Nanobody variants against an HxlR family transcriptional regulator

The target is an HxlR family transcriptional regulator from Alphaproteobacteria.

Target sequence: MLDIKPDPYAALCPSRQIIAVIGDKWSLLIIPLLLDGPMRNAELMRAIEGISQKMLTQTLKRLEDYNLVTRRDYGEVPPRVDYRLSPLGHSLAAVISSLDNWVIENFEDMTRKQSHA

Starting nanobody (VHH), numbered sequentially along the chain: EVQLVESGGGLVQAGGSLRLFCAASGFSIRPSFMAWLRQAPGKRREWVALINLGGDAGVAKSVKDRFTISRDNAKNTVSLQMNSLKPEDTAIYFCAKVIFLLGGREESWGQGTQVTVSS

Predicted complex (target, then binder):
């Protein structure tokens, strides 16, 4: 009989891949941190509450694979490496800023029924 | 240790002004929304003000034109300037870190600071 079901969450919207990036907690925190310039791994670790070294490394690699972040190795001893937003990463940050503005305009309505003591 | 510590509360007469401060330690506030919430006696906690990393800010309608939220990323602090205070502004005020996610939001709060507005 029918063993194959369509995935109800199959990407029917072209923007779903970008939503996956901005919906990832660690990507959402890393991208804004890089807006003012490059940061080293240790600086990112100190700035982000609760991230593990493994998770930071995996997230930075994913952002690099999406061409949103560029890794620069200065070739030094001891090693010196930093990360920065690519031009594409900067353009995505502008989209995130637009979402932030929507949140600011609507936060009161978003919180009206949720009371957590 | 990760902490949010509020200060600057106190007793003030109606019509007066007060400035609250929030100091964050153990993390950077830069990538997060920061917020002020308040809870009056016998009422549920309500949002007062919200600010993003770039300094774009909003306040609840009940405090519009009277309260201003600001942040200092270099000092890792957030402040709330409260002007034209009214007795109904009496509450415990909490500083919060907020992360908006697709499945909801994550919030962390400090212990709060008492503001009392006398008539």
């Amino acid at each position: 009989m029918l063993d194959i079901k369509p995935d109800p969450y199959a990407a029917l919207c072209p923007s779903r891949q970008i939503i996956a990036v901005i919906g990832d907690k660690w990507s959402l925190l890393i991208i804004p941190l890089l807006l003012d310039g490059p940061m080293r791994n240790a600086e990112l670790m100190r700035a982000i509450e609760g991230i593990s070294q493994k998770m930071l490394t995996q997230t930075l690699k994913r952002l690099e694979d999406y061409n949103l972040v560029t890794r620069r190795d200065y070739g030094e001893v001891p090693p010196r490496v930093d990360y920065r937003l690519s031009p594409l990463g900067h353009s995505l940050a502008a989209v995130i800023s637009s979402l932030d503005n929507w949140v600011i305009e609507n936060f009161e309505d978003m919180t009206r029924k949720q009371s957590h003591a | 240790e990760v902490q949010l510590v509020e200060s600057g509360g106190g007793l003030v007469q109606a019509g007066g002004s007060l400035r609250l401060f929030c100091a964050a330690s153990g993390f950077s506030i830069r990538p997060s929304f920061m917020a002020w919430l308040r809870q009056a006696p016998g009422k549920r906690r309500e949002w007062v003000a919200l600010i993003n990393l770039g300094g774009d800010a909003g306040v609840a309608k009940s405090v519009k034109d009277r309260f201003t939220i600001s942040r200092d990323n270099a000092k890792n602090t957030v402040s709330l300037q409260m002007n034209s205070l009214k007795p109904e502004d009496t509450a415990i005020y909490f500083c919060a870190k907020v992360i908006f996610l697709l499945g909801g939001r994550e919030e962390s709060w400090g212990q709060g600071t008492q503001v009392t507005v006398s008539s």

All structures and binding effects described here are computed predictions, not measurements.

For the Gly26→Trp variant, binding is predicted to be worse than for the starting design. Gly26 lies in CDR1 and only grazes target Arg46. With tryptophan there, the nanobody cannot be placed reliably on the target, so there are no new contacts to interpret. The large indole may be hard to accommodate at this edge of the loop. The starting design remains the parent, meaning the best design so far and the one on which substitutions are made.

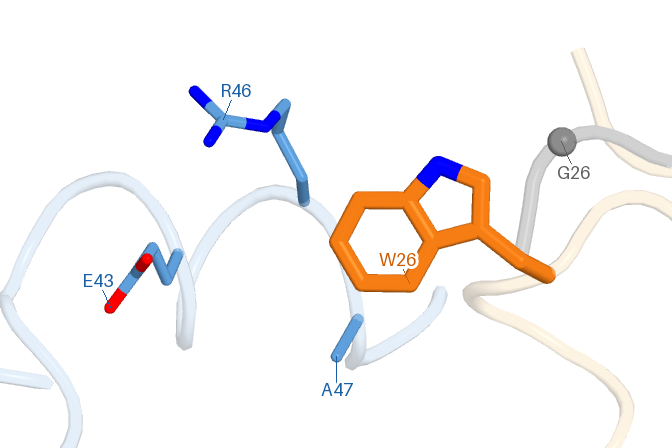
Gly26→Trp is laid onto the parent's pose near target Glu43, Arg46 and Ala47, with the old residue in gray, the new side chain in orange and target residues in blue. Dashes in these pictures mark polar contacts in a single prediction; the text counts only contacts that most of the models share.

Ser28→Leu + Asn52→Ser + Arg105→Lys is evaluated next, and the result is a looser predicted binder than the parent. In the parent, Ser28 of CDR1 rests against target Ala47, and their backbones share a hydrogen bond. Asn52 of CDR2 lies against target Ile104, while Arg105 of CDR3 just reaches target Thr111. The variant yields no dependable model of the complex, and the loss cannot be assigned to any one substitution. None is kept.

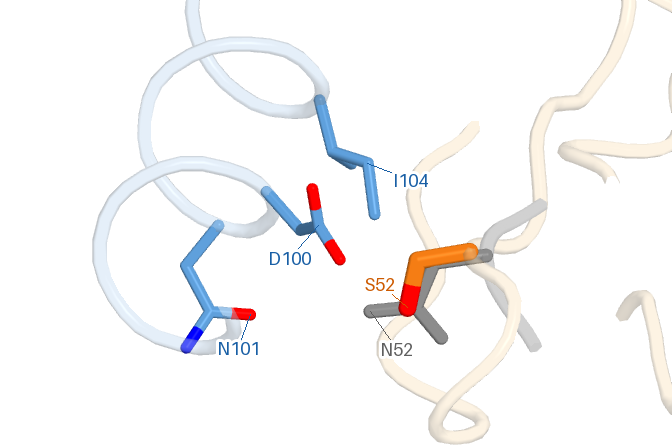
Asn52→Ser is shown with target Asp100, Asn101 and Ile104.

Predicted affinity for Phe100→Met declines from that of the parent. Phe100 in CDR3 sets its ring against Val103 and Met110, hydrophobic residues in a helical region of the target. Methionine is also hydrophobic, but it is narrower and more flexible, and may cover this patch less well. That remains an inference, because the variant's position on the target is uncertain. Phe100 stays.

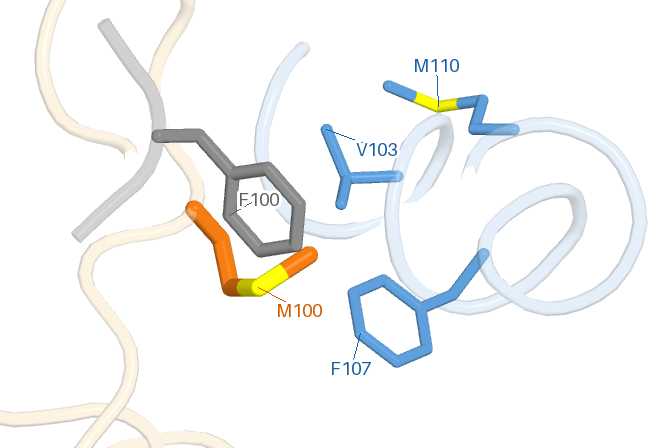
Phe100→Met is shown with target Val103, Phe107 and Met110.

With Ser32→Tyr, the modelled association with the target seems to improve. The small CDR1 serine hardly reaches target Leu29, whereas tyrosine lies against it, and better coverage of this hydrophobic side chain plausibly explains the gain. Elsewhere, binder Ile99 picks up target Leu28, and framework residues Glu46 and Trp47 engage target Gln114. Binder Lys61 loses a backbone hydrogen bond to target Glu108, and binder Leu101 leaves target Lys25. This variant becomes the parent.

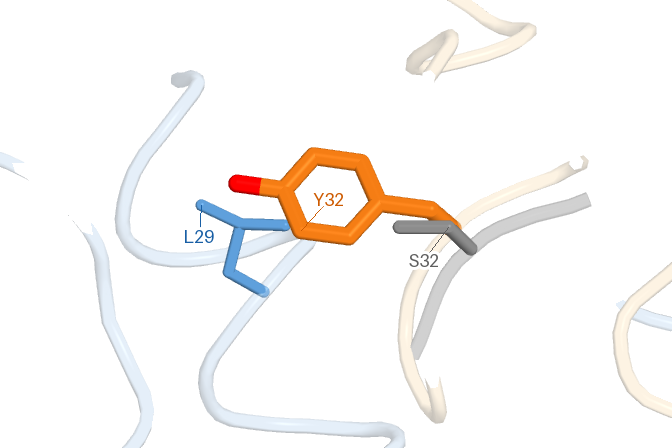
Ser32→Tyr is shown with target Leu29.

Following Asp56→Arg + Ala57→Phe + Leu101→Tyr, the complex shows greatly improved predicted binding. In CDR2, Asp56 only skims target Asn101 and Ile104, while arginine lies along Asn101 and forms a salt bridge with target Glu105. Binder position 57 has marginal contact with target Ile104 as either alanine or phenylalanine. In CDR3, Leu101 contacts target Leu28 and Leu99, while tyrosine sits against target Lys25 instead.

Binder Tyr32 and Asn52 also gain hydrogen bonds to the target backbone, at Glu49 and Asp100 respectively. The framework contacts with target Gln114 disappear, as does a hydrogen bond from binder Arg30 to the backbone of target Leu33. Removing a negative charge near target Glu105 may help, but the substitutions arrive together and none can take the credit alone. All three are carried into the new parent.

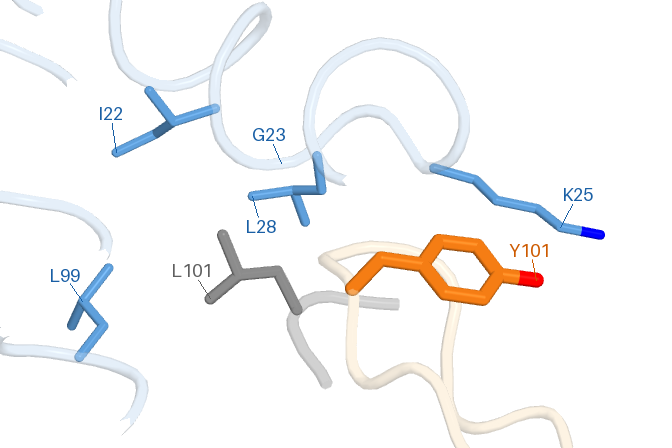
Leu101→Tyr is shown with target Ile22, Gly23, Lys25, Leu28 and Leu99.

In terms of predicted binding, the Arg56→Lys variant is essentially unchanged. Lysine keeps the contact with target Asn101 and the salt bridge with Glu105, and its chain also rests against target Ile104 and Glu105. One long, positively charged side chain appears to stand in for the other, with no evident benefit from the added contact. The parent keeps Arg56.

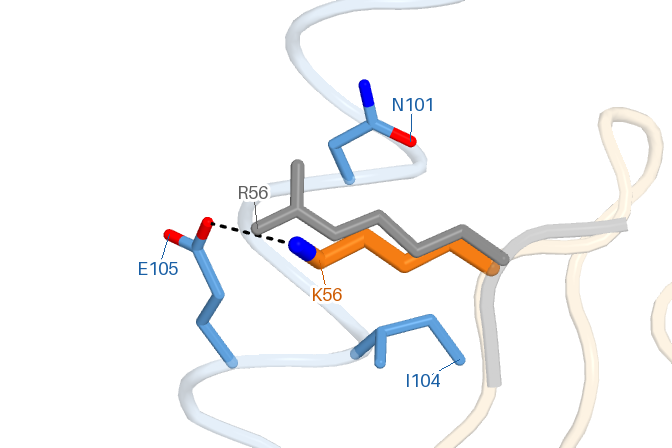
Arg56→Lys is shown with target Asn101, Ile104 and Glu105.

For the Ile99→Val variant, computed binding is about the same as for the parent. Ile99 in CDR3 fits against target Lys25 and Leu29, and valine, shorter by one carbon, only brushes them. The extra reach of isoleucine therefore seems to contribute little, perhaps because binder Pro31 and Tyr32 also cover target Leu29. Ile99 is retained.

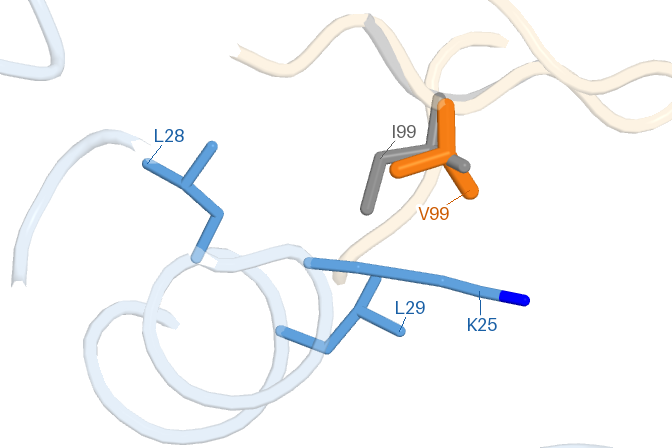
Ile99→Val is shown with target Lys25, Leu28 and Leu29.

With Gly58→Ala, the predicted association seems to strengthen. Gly58 in CDR2 makes only faint contact with target Ile104 and Phe107, and alanine adds a methyl group that meets the Phe107 ring. It probably fills a small gap beside the hydrophobic surface already covered by binder Trp47 and Leu50. In CDR3, Arg105 gains hydrogen bonds to the backbone of target Met110 and Thr111, which may also contribute. The backbone hydrogen bond from binder Lys61 to target Glu108, present again in the parent, is lost. The variant becomes the new parent.

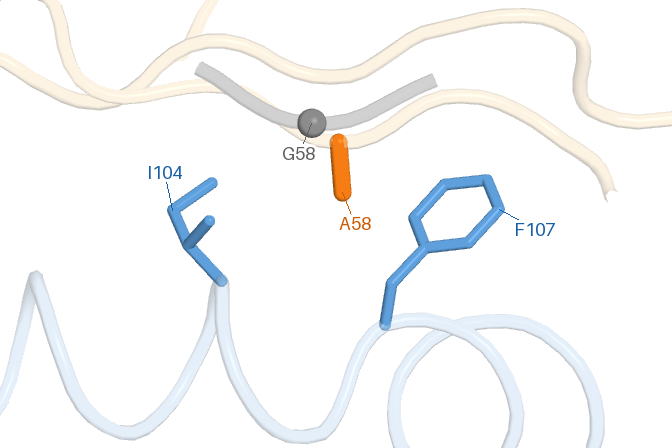
Gly58→Ala is shown with target Ile104 and Phe107.

Gly104→His is evaluated next, and the resulting nanobody is predicted to bind about as tightly as the parent. Gly104 in CDR3 has only a glancing contact with target Gln114, and histidine finds no consistent partner on the target. The position appears peripheral, with room for a larger side chain but little for this one to do. Gly104 stays.

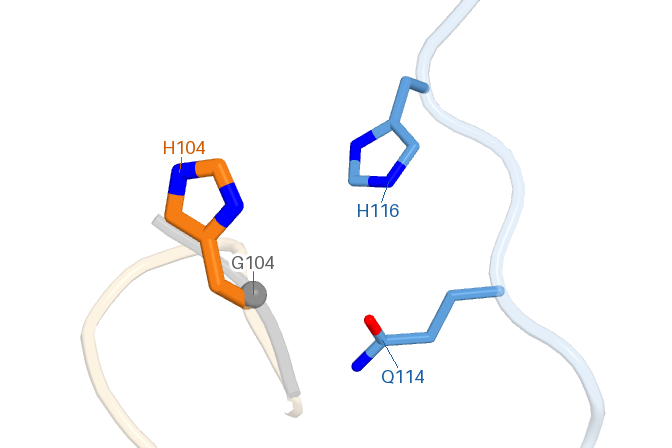
Gly104→His is shown with target Gln114 and His116.

Computed affinity for Phe33→Tyr shows no real departure from the parent. Phe33 in CDR1 lies across Asp100, Val103 and Ile104 on a target helix. Tyrosine stays against Asp100 and Val103 and adds a hydrogen bond to Asp100, but gives up the close contact with Ile104. These changes may cancel, particularly since a new hydrogen bond has to repay the cost of stripping water from both partners. Phe33 is kept.

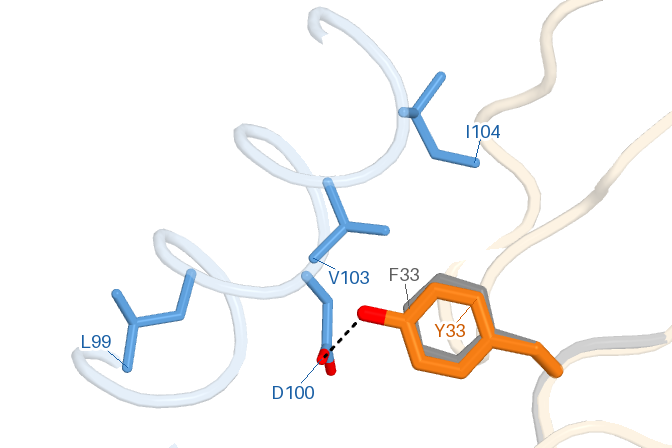
Phe33→Tyr is shown with target Leu99, Asp100, Val103 and Ile104.

Following Leu50→Asp, the complex shows severely impaired predicted binding. Leu50 in CDR2 nestles against target Ile104 and Phe107, whereas aspartate scarcely reaches either. The nanobody shifts on the target, and close contact is lost between binder Trp47 and target Thr111, binder Ala58 and target Phe107, and binder Lys97 and target Glu49. The likely cause is that a short, charged side chain both uncovers this hydrophobic patch and is costly to bury against it. The parent keeps Leu50.

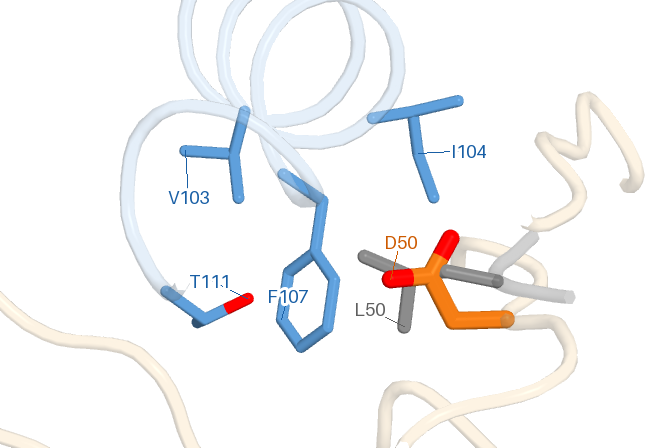
Leu50→Asp is shown with target Val103, Ile104, Phe107 and Thr111.

As far as modelled binding goes, the Leu53→Ile variant is level with the parent. Either side chain at this CDR2 position leans on target Pro32. The two are alike in size and hydrophobicity, and the contact appears indifferent to where the chain branches. Leu53 remains.

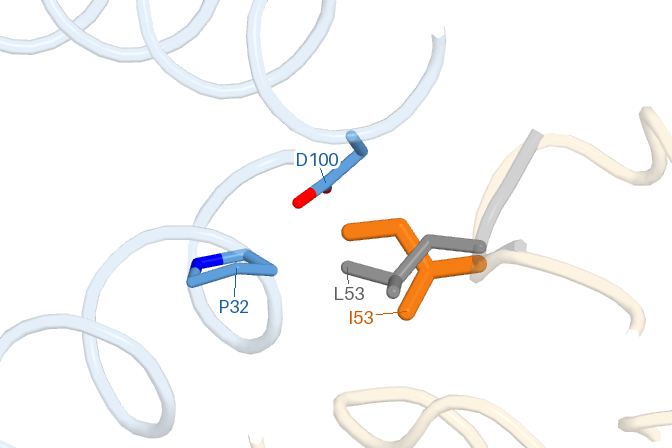
Leu53→Ile is shown with target Pro32 and Asp100.

For the Arg56→Ser variant, the interface is predicted to hold about as well as the parent's. In the current parent, Arg56 lies against target Asn101 without the earlier salt bridge to Glu105, and serine forms a hydrogen bond to Asn101 instead. Neither length nor positive charge seems necessary here, which cautions against crediting that salt bridge for the gain from Asp56→Arg + Ala57→Phe + Leu101→Tyr. Arg56 stays.

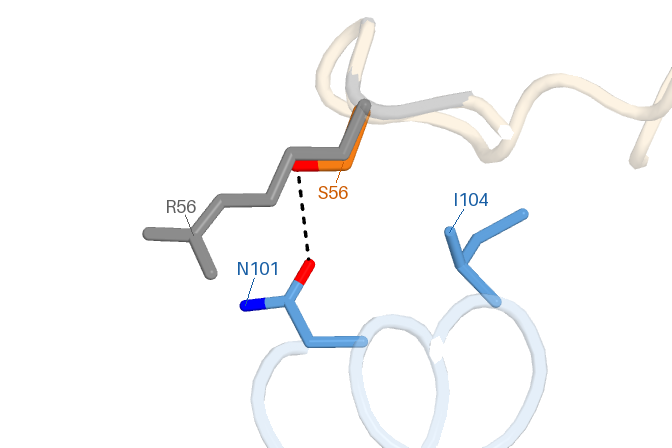
Arg56→Ser is shown with target Asn101 and Ile104.

With Tyr101→Glu, the computed association seems to deteriorate sharply. Tyr101 in CDR3 rests along target Lys25, but glutamate hardly engages that lysine despite their opposite charges. Other parts of the loop also let go: Ile99 loses target Leu29, Leu102 loses its backbone hydrogen bond with target Gly23, and Arg105 loses its bond to the backbone of target Met110. A carboxylate may be poorly solvated here or repelled by nearby target Asp24, unsettling the loop. The substitution is not kept.

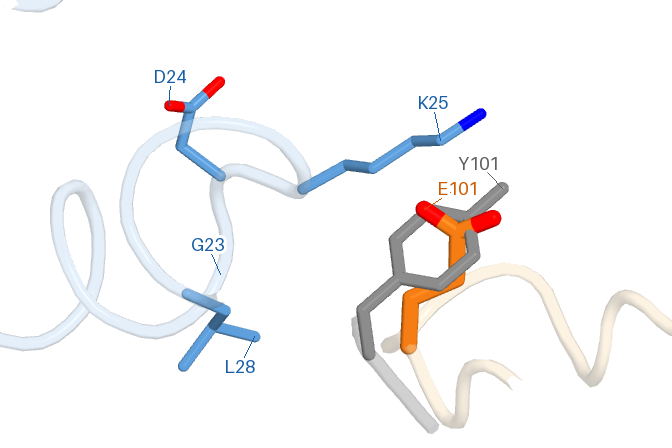
Tyr101→Glu is shown with target Gly23, Asp24, Lys25 and Leu28.

Gly26→Gln is evaluated next, and it gives about as tight a predicted binder as the parent. Like glycine, glutamine at this CDR1 position only grazes target Arg46. Framework Arg44 comes close to the similarly charged target Lys113, with no apparent net penalty. Glycine is evidently not required, so the earlier loss with tryptophan may reflect its bulk, although that variant has a different parent. Gly26 is retained.

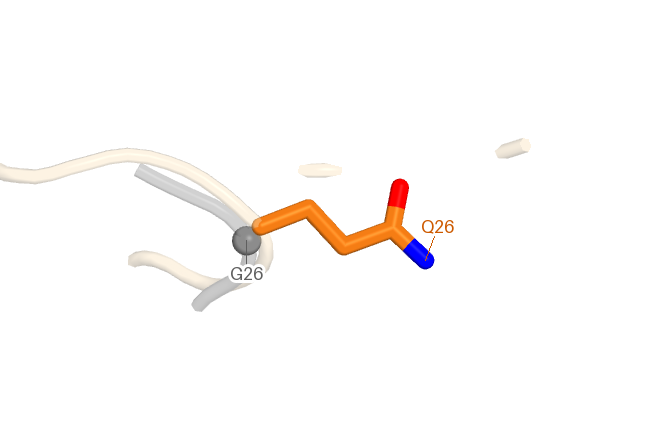
Gly26→Gln is shown with no target residue close enough to be drawn.

Predicted affinity for Tyr32→Ile + Phe100→Tyr + Tyr101→Gly falls below that of the parent. In CDR1, Ile32 makes only slight contact with target Leu29 and lacks the hydrogen bond from tyrosine to the backbone of target Glu49. In CDR3, Tyr100 preserves the contacts with target Val103 and Met110, while Gly101 gives up target Lys25 and finds no stable replacement.

Binder Pro31 gains contact with target Pro32, but binder Lys97 no longer fits closely against target Glu49, and binder Leu102 and Arg105 lose hydrogen bonds to the target backbone at Gly23 and Thr111, respectively. The contacts point more to positions 32 and 101 than to position 100, though this variant cannot separate their effects. The parent is unchanged.

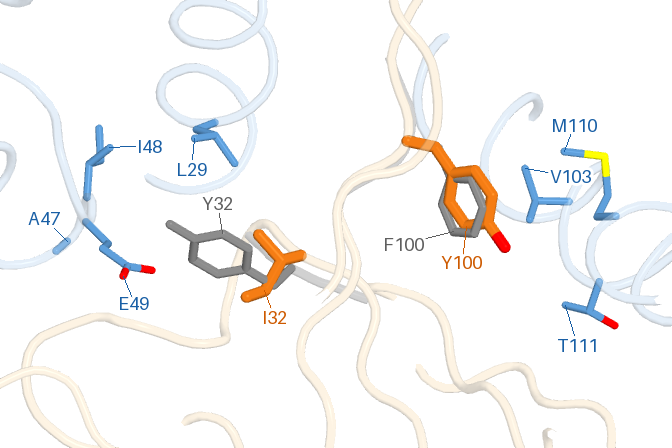
Tyr32→Ile + Phe100→Tyr is shown with target residues including Leu29, Glu49, Val103 and Met110.

Following Tyr101→Ala, the complex shows much the same predicted binding. Alanine still meets target Lys25, which suggests that the part of this CDR3 side chain nearest the backbone supplies enough contact and that the ring is dispensable. The large loss with glutamate is therefore more plausibly due to its charge than to the missing ring. The parent keeps Tyr101.

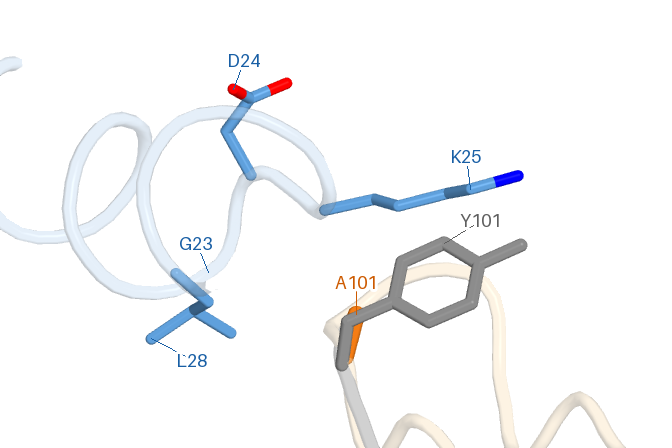
Tyr101→Ala is shown with target Gly23, Asp24, Lys25 and Leu28.

The best design of the series carries Ser32→Tyr + Asp56→Arg + Ala57→Phe + Gly58→Ala + Leu101→Tyr. It is predicted to bind far better than the starting nanobody, and its interface is modelled with confidence.

Final sequence: EVQLVESGGGLVQAGGSLRLFCAASGFSIRPYFMAWLRQAPGKRREWVALINLGGRFAVAKSVKDRFTISRDNAKNTVSLQMNSLKPEDTAIYFCAKVIFYLGGREESWGQGTQVTVSS

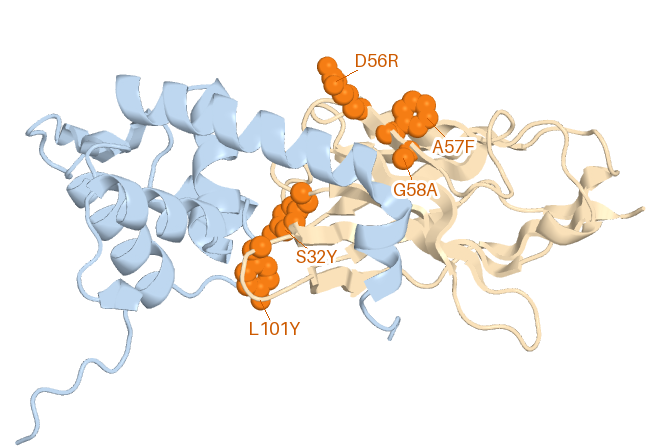
The whole final complex is shown with the target in pale blue, the binder in pale orange and the side chains that differ from the start as orange spheres.

The predictions favor a binder that covers the target's hydrophobic helical surfaces with closely fitting nonpolar groups. Around target Val103, Ile104, Phe107 and Met110, this means leucine at binder position 50, alanine over glycine at 58, and phenylalanine over methionine at 100, with either phenylalanine or tyrosine at 33. Around target Leu29, they favor tyrosine at binder position 32, which covers the leucine and can reach the backbone of target Glu49. Salt bridges flank these surfaces in the final model, from binder Arg30, Lys61, Lys97 and Glu106 to target Asp36, Glu108, Glu49 and Lys25, respectively, although no variant tests them.

At binder position 101, the predictions favor an uncharged side chain that meets target Lys25, and alanine serves about as well as tyrosine. They also tolerate lysine or serine at binder position 56, isoleucine at 53, valine at 99, histidine at 104 and glutamine at 26. They argue against tryptophan at 26, against the combination Tyr32→Ile + Phe100→Tyr + Tyr101→Gly, and most strongly against an acidic side chain at 50 or 101.